User: How can a binder cover exposed hydrophobic side chains when charged ones crowd around them? That is the problem at a mostly helical site on the TerB family tellurite resistance protein from a Flavobacteriales bacterium.

Target: MEFSENREERIAILTMLTHVSDMDGNIDEREELLIRSIAIKLNIDEQTTDDILSGTLSAEIKAPTDEWDRIPYFQMCVMASGVNGDFNEKETLYCKRLGMRLGLRDATLDKAIELFKQYYPKSVPLDLLKKTFQVNHN

Starting nanobody: QVQLVQSGGGLVQAGGSLRLSCAASVRGSRIFKMGWYRQAPGKQRELVADITSRGKINYADSGKGRFTISRDNAKNTVYLQMNRLKPEDTAVYYCHAILPGLNIIEAWGQGTQVTVSS

Modelled complex:
Amino acid sequence: MEFSENREERIAILTMLTHVSDMDGNIDEREELLIRSIAIKLNIDEQTTDDILSGTLSAEIKAPTDEWDRIPYFQMCVMASGVNGDFNEKETLYCKRLGMRLGLRDATLDKAIELFKQYYPKSVPLDLLKKTFQVNHN
Amino acid sequence: QVQLVQSGGGLVQAGGSLRLSCAASVRGSRIFKMGWYRQAPGKQRELVADITSRGKINYADSGKGRFTISRDNAKNTVYLQMNRLKPEDTAVYYCHAILPGLNIIEAWGQGTQVTVSS
Repeated sequence: MEFSENREERIAILTMLTHVSDMDGNIDEREELLIRSIAIKLNIDEQTTDDILSGTLSAEIKAPTDEWDRIPYFQMCVMASGVNGDFNEKETLYCKRLGMRLGLRDATLDKAIELFKQYYPKSVPLDLLKKTFQVNHN
Repeated sequence: QVQLVQSGGGLVQAGGSLRLSCAASVRGSRIFKMGWYRQAPGKQRELVADITSRGKINYADSGKGRFTISRDNAKNTVYLQMNRLKPEDTAVYYCHAILPGLNIIEAWGQGTQVTVSS
């Protein structure tokens, strides 16, 4: 899956994934491993990832504004999270929490996960994601 | 491919000490978590201790207070200092590493026998 050439956008996405843990304590080990794996998929170096995790670096202003533009990143997170294909209730809830960090609405998350299930273990093609989600409606 | 090469171990009297070392073939900063597992005959492999790249340490109850894990990222190495050894600590000890990536990589060392005689 091809991601934005804008490095600041990719850093903003990674930063959003860390938000839940900033005020409530440390990011747990599972989530840190996921965040570091996503950083590699986004071609973000180790030092920048360390700076994001420590709170030293922030790049919020470059996140995509449209919900649909965040869905490819959501798919990447779901595929990296270790989903094993059956998308049981526990795994589905975990995936939805990742999407909420990316600012996706609950209805969008449900539609996206249903579509991801249909294509698993392959990623949903960008054209189909665009056709499915580019319309601004509930 | 990540390789983990263990050193240390052997035969020691109860009450003695041993230090295990495990060197990785990649930069230590690339390794999210390193640690030690052990497997006694007829038992499942169990965690002894692990340490993350950010320094968070977890000890299993069996070695707590007697074992110390440490990590030197500059040398790509994890150490397990085992003091006041008991016959119950007799097992094959395995180094373990987890790395982030396009796929998460799990690597194991070759194993080393630790034998504690009474």

Model: Burying nonpolar surface generally pays, while burying a charge without a partner costs. All structures and outcomes here are computed predictions about the interface, with nothing measured. Each design is compared with the template, the best one so far.

User: What does P100E do in the binder's CDR3?

Model: Predicted affinity is lower. Proline rests against the target's R36, S37 and I40, whereas the glutamate design has no reliable placement. A charge may be unwelcome beside the nonpolar I40. The starting nanobody remains the template.

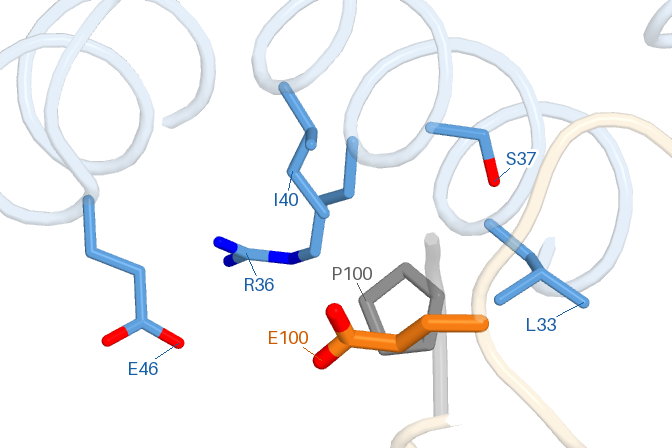
P100E, with the old side chain gray, the new one orange, and target residues including R36, S37 and I40 blue. Only one of the repeated predictions is pictured each time, with dashes for its possible hydrogen bonds; a bond that most other predictions lack is treated as absent in the text.

User: What about S29H, F32R and I104F together?

Model: They lower predicted affinity and are dropped. In the template, F32 lies against target E29, E32 and L33, I104 also meets L33, and S29 grazes target E46. The new binding position is uncertain. Disturbed packing around L33 is plausible, but no single swap can be blamed.

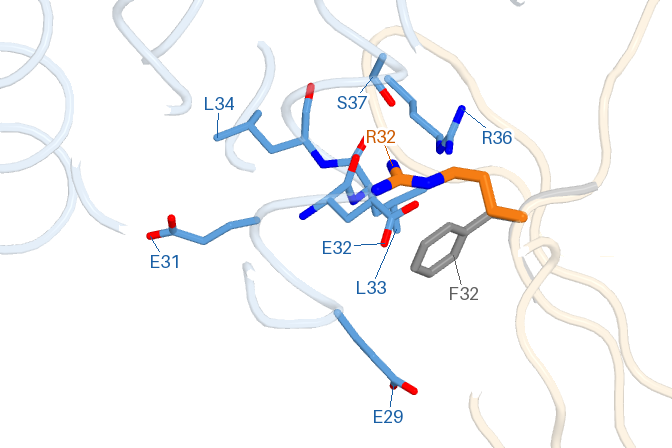
F32R laid onto the earlier pose, near target E29, E32 and L33.

User: And three tyrosines, S53Y, L99Y and P100Y?

Model: Predicted affinity is higher, making this the template. S53 only brushed target E32 and R36, while Y53 hydrogen-bonds to R36. Y100 keeps proline's packing against target R36 and I40, reaches L33 and E46, and hydrogen-bonds to E46. Y99 gives up leucine's faint touch on target L33, and binder I104 gains contact with target L34. A ring tipped with a hydroxyl seems suited to this mixed surface, though the three contributions cannot be separated.

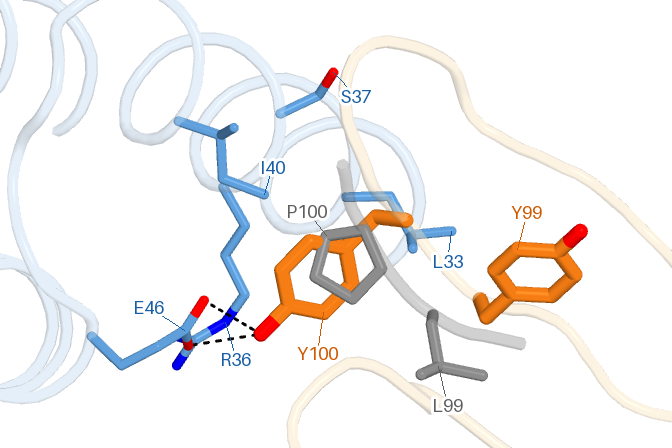
P100Y and L99Y, with target L33, R36, I40 and E46.

User: How does R54K in CDR2 fare?

Model: It gives higher predicted affinity and is kept. Arginine formed a salt bridge with target E32; lysine pairs with target D50 instead, still near the like charge of target R36. Farther off, binder I104 and E106 gain backbone hydrogen bonds with target loop residue N84, so some of the benefit may be indirect.

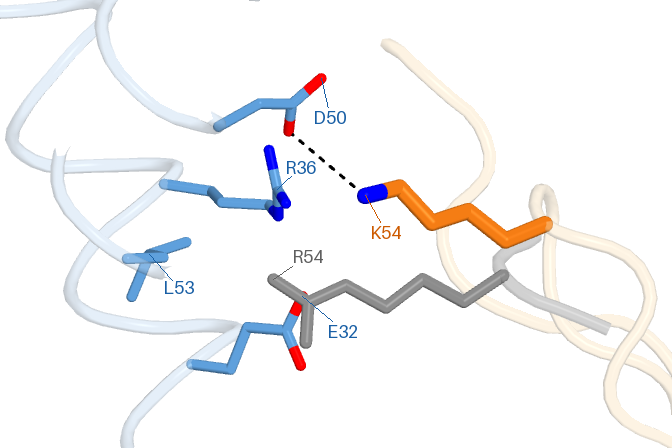
R54K among target E32, R36 and D50.

User: What happens with F32L in CDR1?

Model: Predicted affinity is much lower, so F32 stays. Its ring spans target E29, E32 and L33, and with leucine no dependable complex emerges. Leucine is hydrophobic too, which suggests that the broad, flat shape matters.

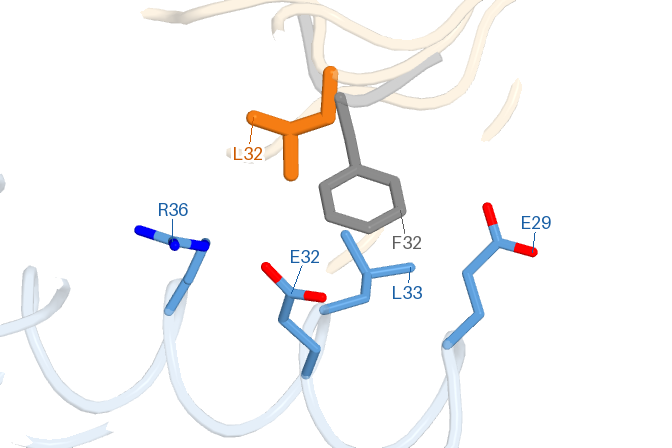
F32L superimposed on the earlier pose, beside target E29, E32, L33 and R36.

User: Suppose the swaps are R30M, K54Q and I98L.

Model: This design has lower predicted affinity and is set aside. The binder sits differently, without the salt bridges from R30 to target E46 and from K54 to target D50. M30 now lies against target I40 and K41, while Q54 meets target I40 and E46 and hydrogen-bonds to the backbone of I44. L98 loses isoleucine's contact with target L33. The new contacts apparently fail to repay those losses.

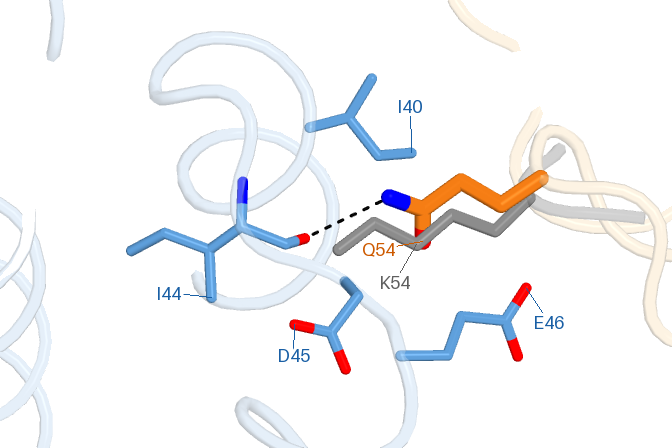
K54Q with the old binder laid onto the new pose, near target I40, I44 and E46.

User: What does F32V give?

Model: Far lower predicted affinity, leaving the template unchanged. The binder cannot be placed with confidence. Short, branched valine probably cannot cover target E29, E32 and L33 as phenylalanine does.

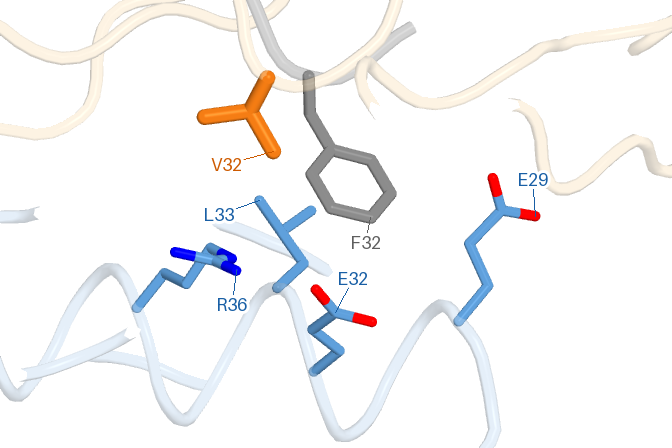
F32V facing target E29, E32, L33 and R36.

User: And F32H?

Model: Again predicted affinity is much lower, with no trustworthy binding position, and F32 is retained. Histidine offers a flat ring, but a smaller, more polar one, perhaps a poor match for target L33 and the carbon stems of the neighboring glutamates.

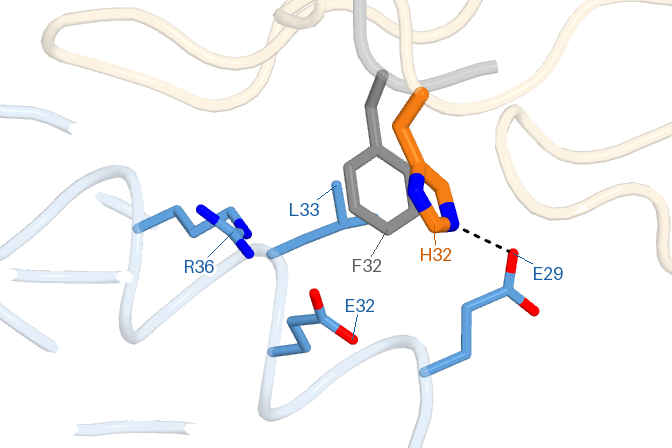
F32H alongside target E29, E32, L33 and R36.

User: How about Y100W with L102I?

Model: The pair sharply lowers predicted affinity and is discarded. In the template, Y100 lies across target L33, R36, S37, I40 and E46, hydrogen-bonding to E46, while L102 meets target K41 through packing and a backbone hydrogen bond. The new contacts are unresolved. Tryptophan adds bulk and lacks the hydroxyl, and isoleucine branches nearer the backbone; either could spoil the fit.

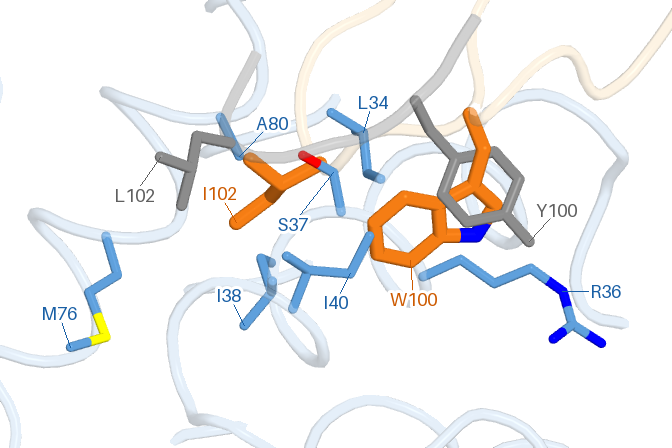
Y100W and L102I laid onto the earlier pose, with target R36, S37, I40 and A80.

User: What comes of F32W, G101W and I105F?

Model: Predicted affinity is far lower, so the template stands. F32 covered its patch around target L33, G101 made a backbone hydrogen bond to target S37, and I105 skimmed target N84. With all three enlarged, no convincing arrangement appears. Crowding is a reasonable guess, though its source is unclear.

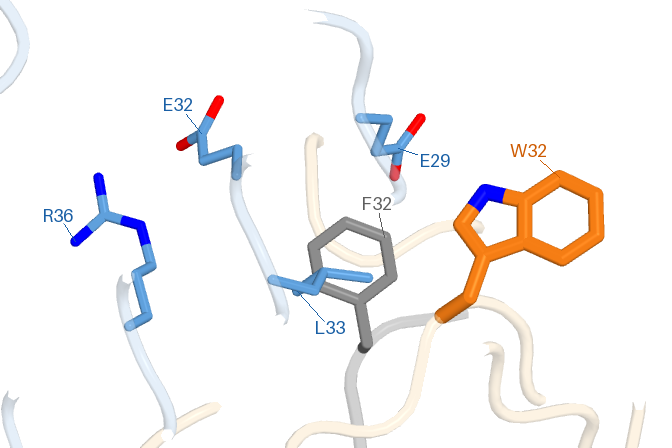
F32W next to target E29, E32, L33 and R36.

User: And F32P, Y100E and L102F?

Model: Much lower predicted affinity results, and none is kept. Both rings that met target L33 are gone, along with the hydroxyl bonded to target E46, and the leucine against target K41 is replaced. The binder's position is uncertain, but lost packing and repulsion between binder E100 and target E46 could both contribute.

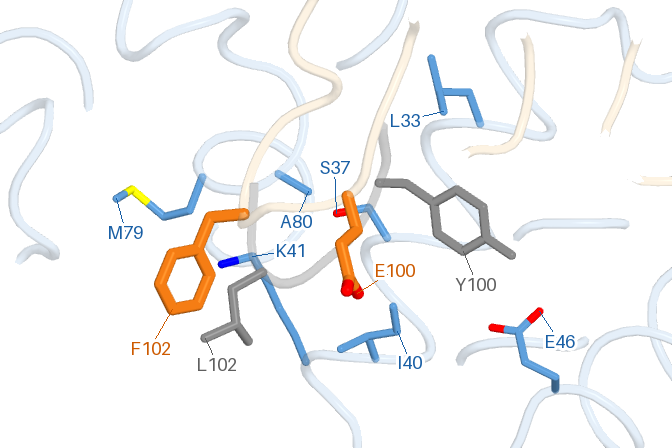
Y100E and L102F overlaid on the earlier pose, near target I40, K41 and E46.

User: What does G28V do in CDR1?

Model: Predicted affinity is higher, and V28 joins the template. Neither glycine nor valine holds a steady target contact, so direct contacts do not explain it. Elsewhere, binder R30 gains packing against target I40, and binder I104 against target V83. Valine may restrict the loop to a useful shape.

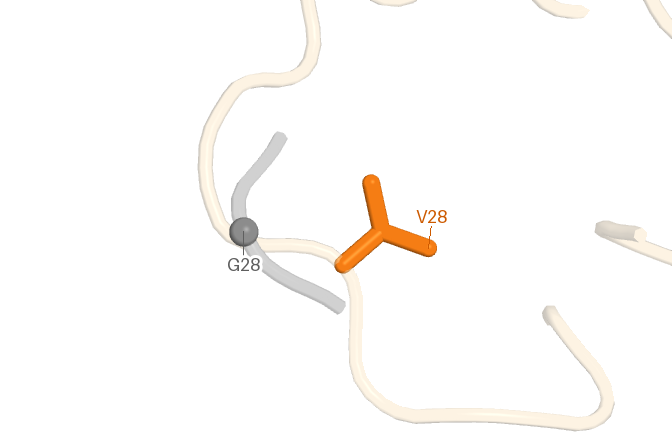
G28V with the old binder laid onto the new pose and no target residue near enough to draw.

User: What about F32L, Y53E and G101A?

Model: Together they give far lower predicted affinity and are rejected. No reliable complex is modelled. Y53 had packed against and hydrogen-bonded to target R36, and G101 lightly touched target S37 and I40. Replacing the ring over target L33 with leucine was already very costly in an earlier template, so this says little about the other two swaps.

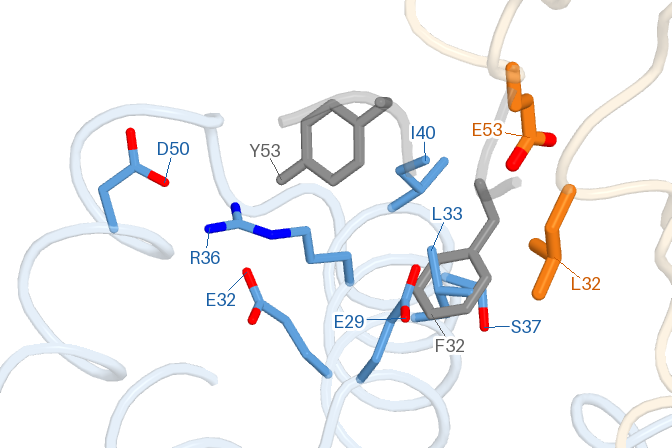
F32L and Y53E, with target E32, L33, R36 and D50.

User: How do R30S, G101Y and I104V turn out?

Model: Predicted affinity is much lower; the template is unchanged. R30 bridged to target E46 and lay against I40, while I104 nestled among target L33, S81 and V83, bonding backbone to backbone with N84. The design has no clear placement. Shortening both side chains may sacrifice contact, and tyrosine may not fit where glycine skirted target S37 and I40.

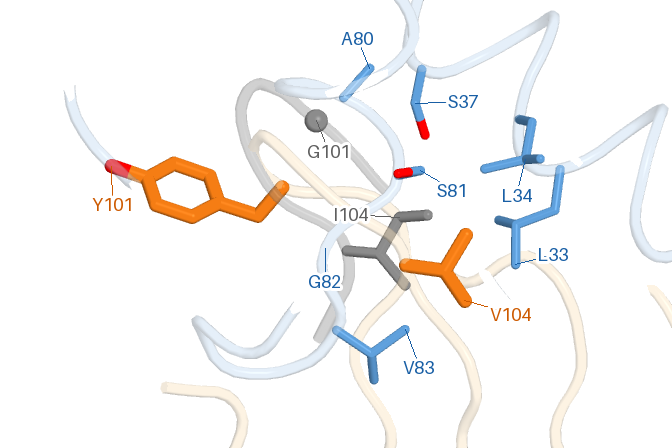
I104V and G101Y laid onto the earlier pose, near target L33, S37, S81 and V83.

User: And Y100L, I104P and I105E?

Model: These also leave predicted affinity far lower and are not carried forward. Leucine lacks the hydroxyl that Y100 offered target E46. Proline has no backbone NH and could disrupt position 104's pairing with target N84, which I105 only grazed. With the binding geometry unresolved, these remain possibilities.

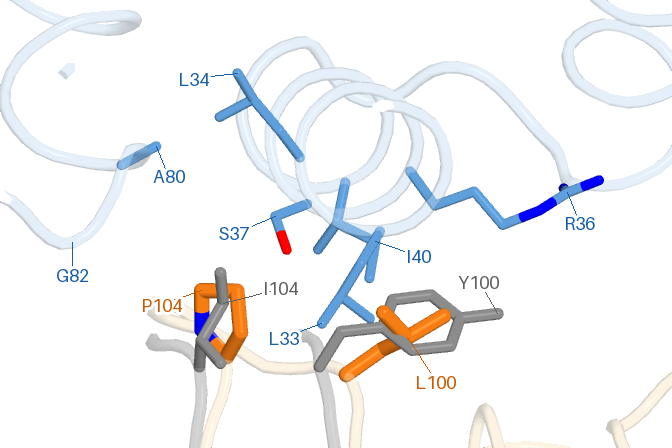
I104P and Y100L, with target L33, R36, I40 and G82.

User: What happens with S29H and T52R?

Model: Predicted affinity is higher, and both enter the template. T52 hardly reached target E29, whereas R52 forms a salt bridge with it. Position 29 of the binder has no steady contact before or after. Binder Y53 gains packing against target D50, and K54 is no longer close to target R36, although R30 loses its bridge to target E46. The new charge pair is a likely contributor, but T52R is not tested alone.

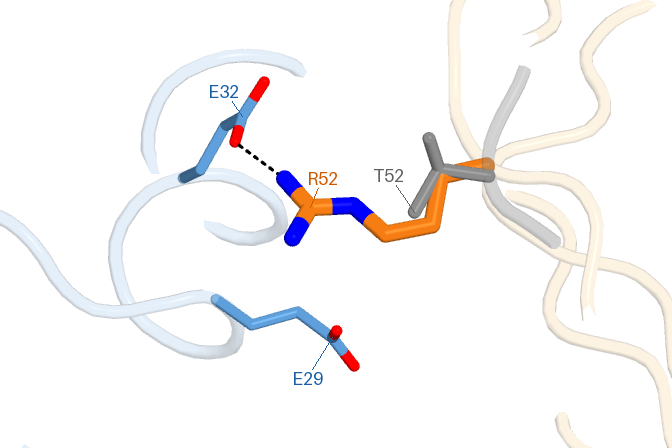
T52R near target E29 and E32.

User: Which design is best overall, and what does this target want?

Model: That latest template, carrying G28V, S29H, T52R, S53Y, R54K, L99Y and P100Y. Its predicted affinity is far higher than the starting nanobody's, and its interface is modelled with confidence.

Final sequence: QVQLVQSGGGLVQAGGSLRLSCAASVRVHRIFKMGWYRQAPGKQRELVADIRYKGKINYADSGKGRFTISRDNAKNTVYLQMNRLKPEDTAVYYCHAIYYGLNIIEAWGQGTQVTVSS

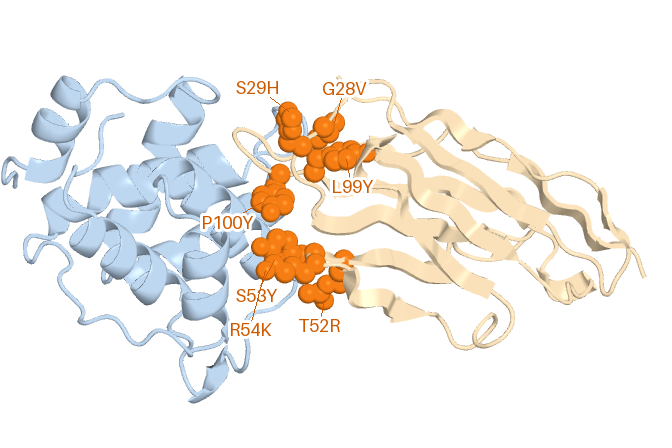
The whole final complex, with the target pale blue, the binder pale orange and side chains changed from the start as orange spheres.

The predictions favor a hydrophobic cluster over target L33, built from binder F32, I98, Y100 and I104. The evidence is clearest for phenylalanine at 32, where leucine, valine and histidine each greatly lower predicted affinity.

Around that cluster, they favor positive side chains facing acids: binder K33 and R52 at target E29, and K54 at target D50. Tyrosines suit the mixed surface, with Y100 covering target R36 and I40, and Y53 now hydrogen-bonding to target R36, E46 and D50. Binder R30 adds packing against target I40. Backbone hydrogen bonds tie binder L102 to target K41, and I104 and E106 to target N84, while valine is preferred to glycine at binder position 28 despite making no steady contact.

The predictions argue against replacing F32 or putting glutamate at 100. Enlarging G101, changing L102 or I104, and removing the positive charges at 30 and 54 also look unfavorable, though those warnings rest only on combined swaps.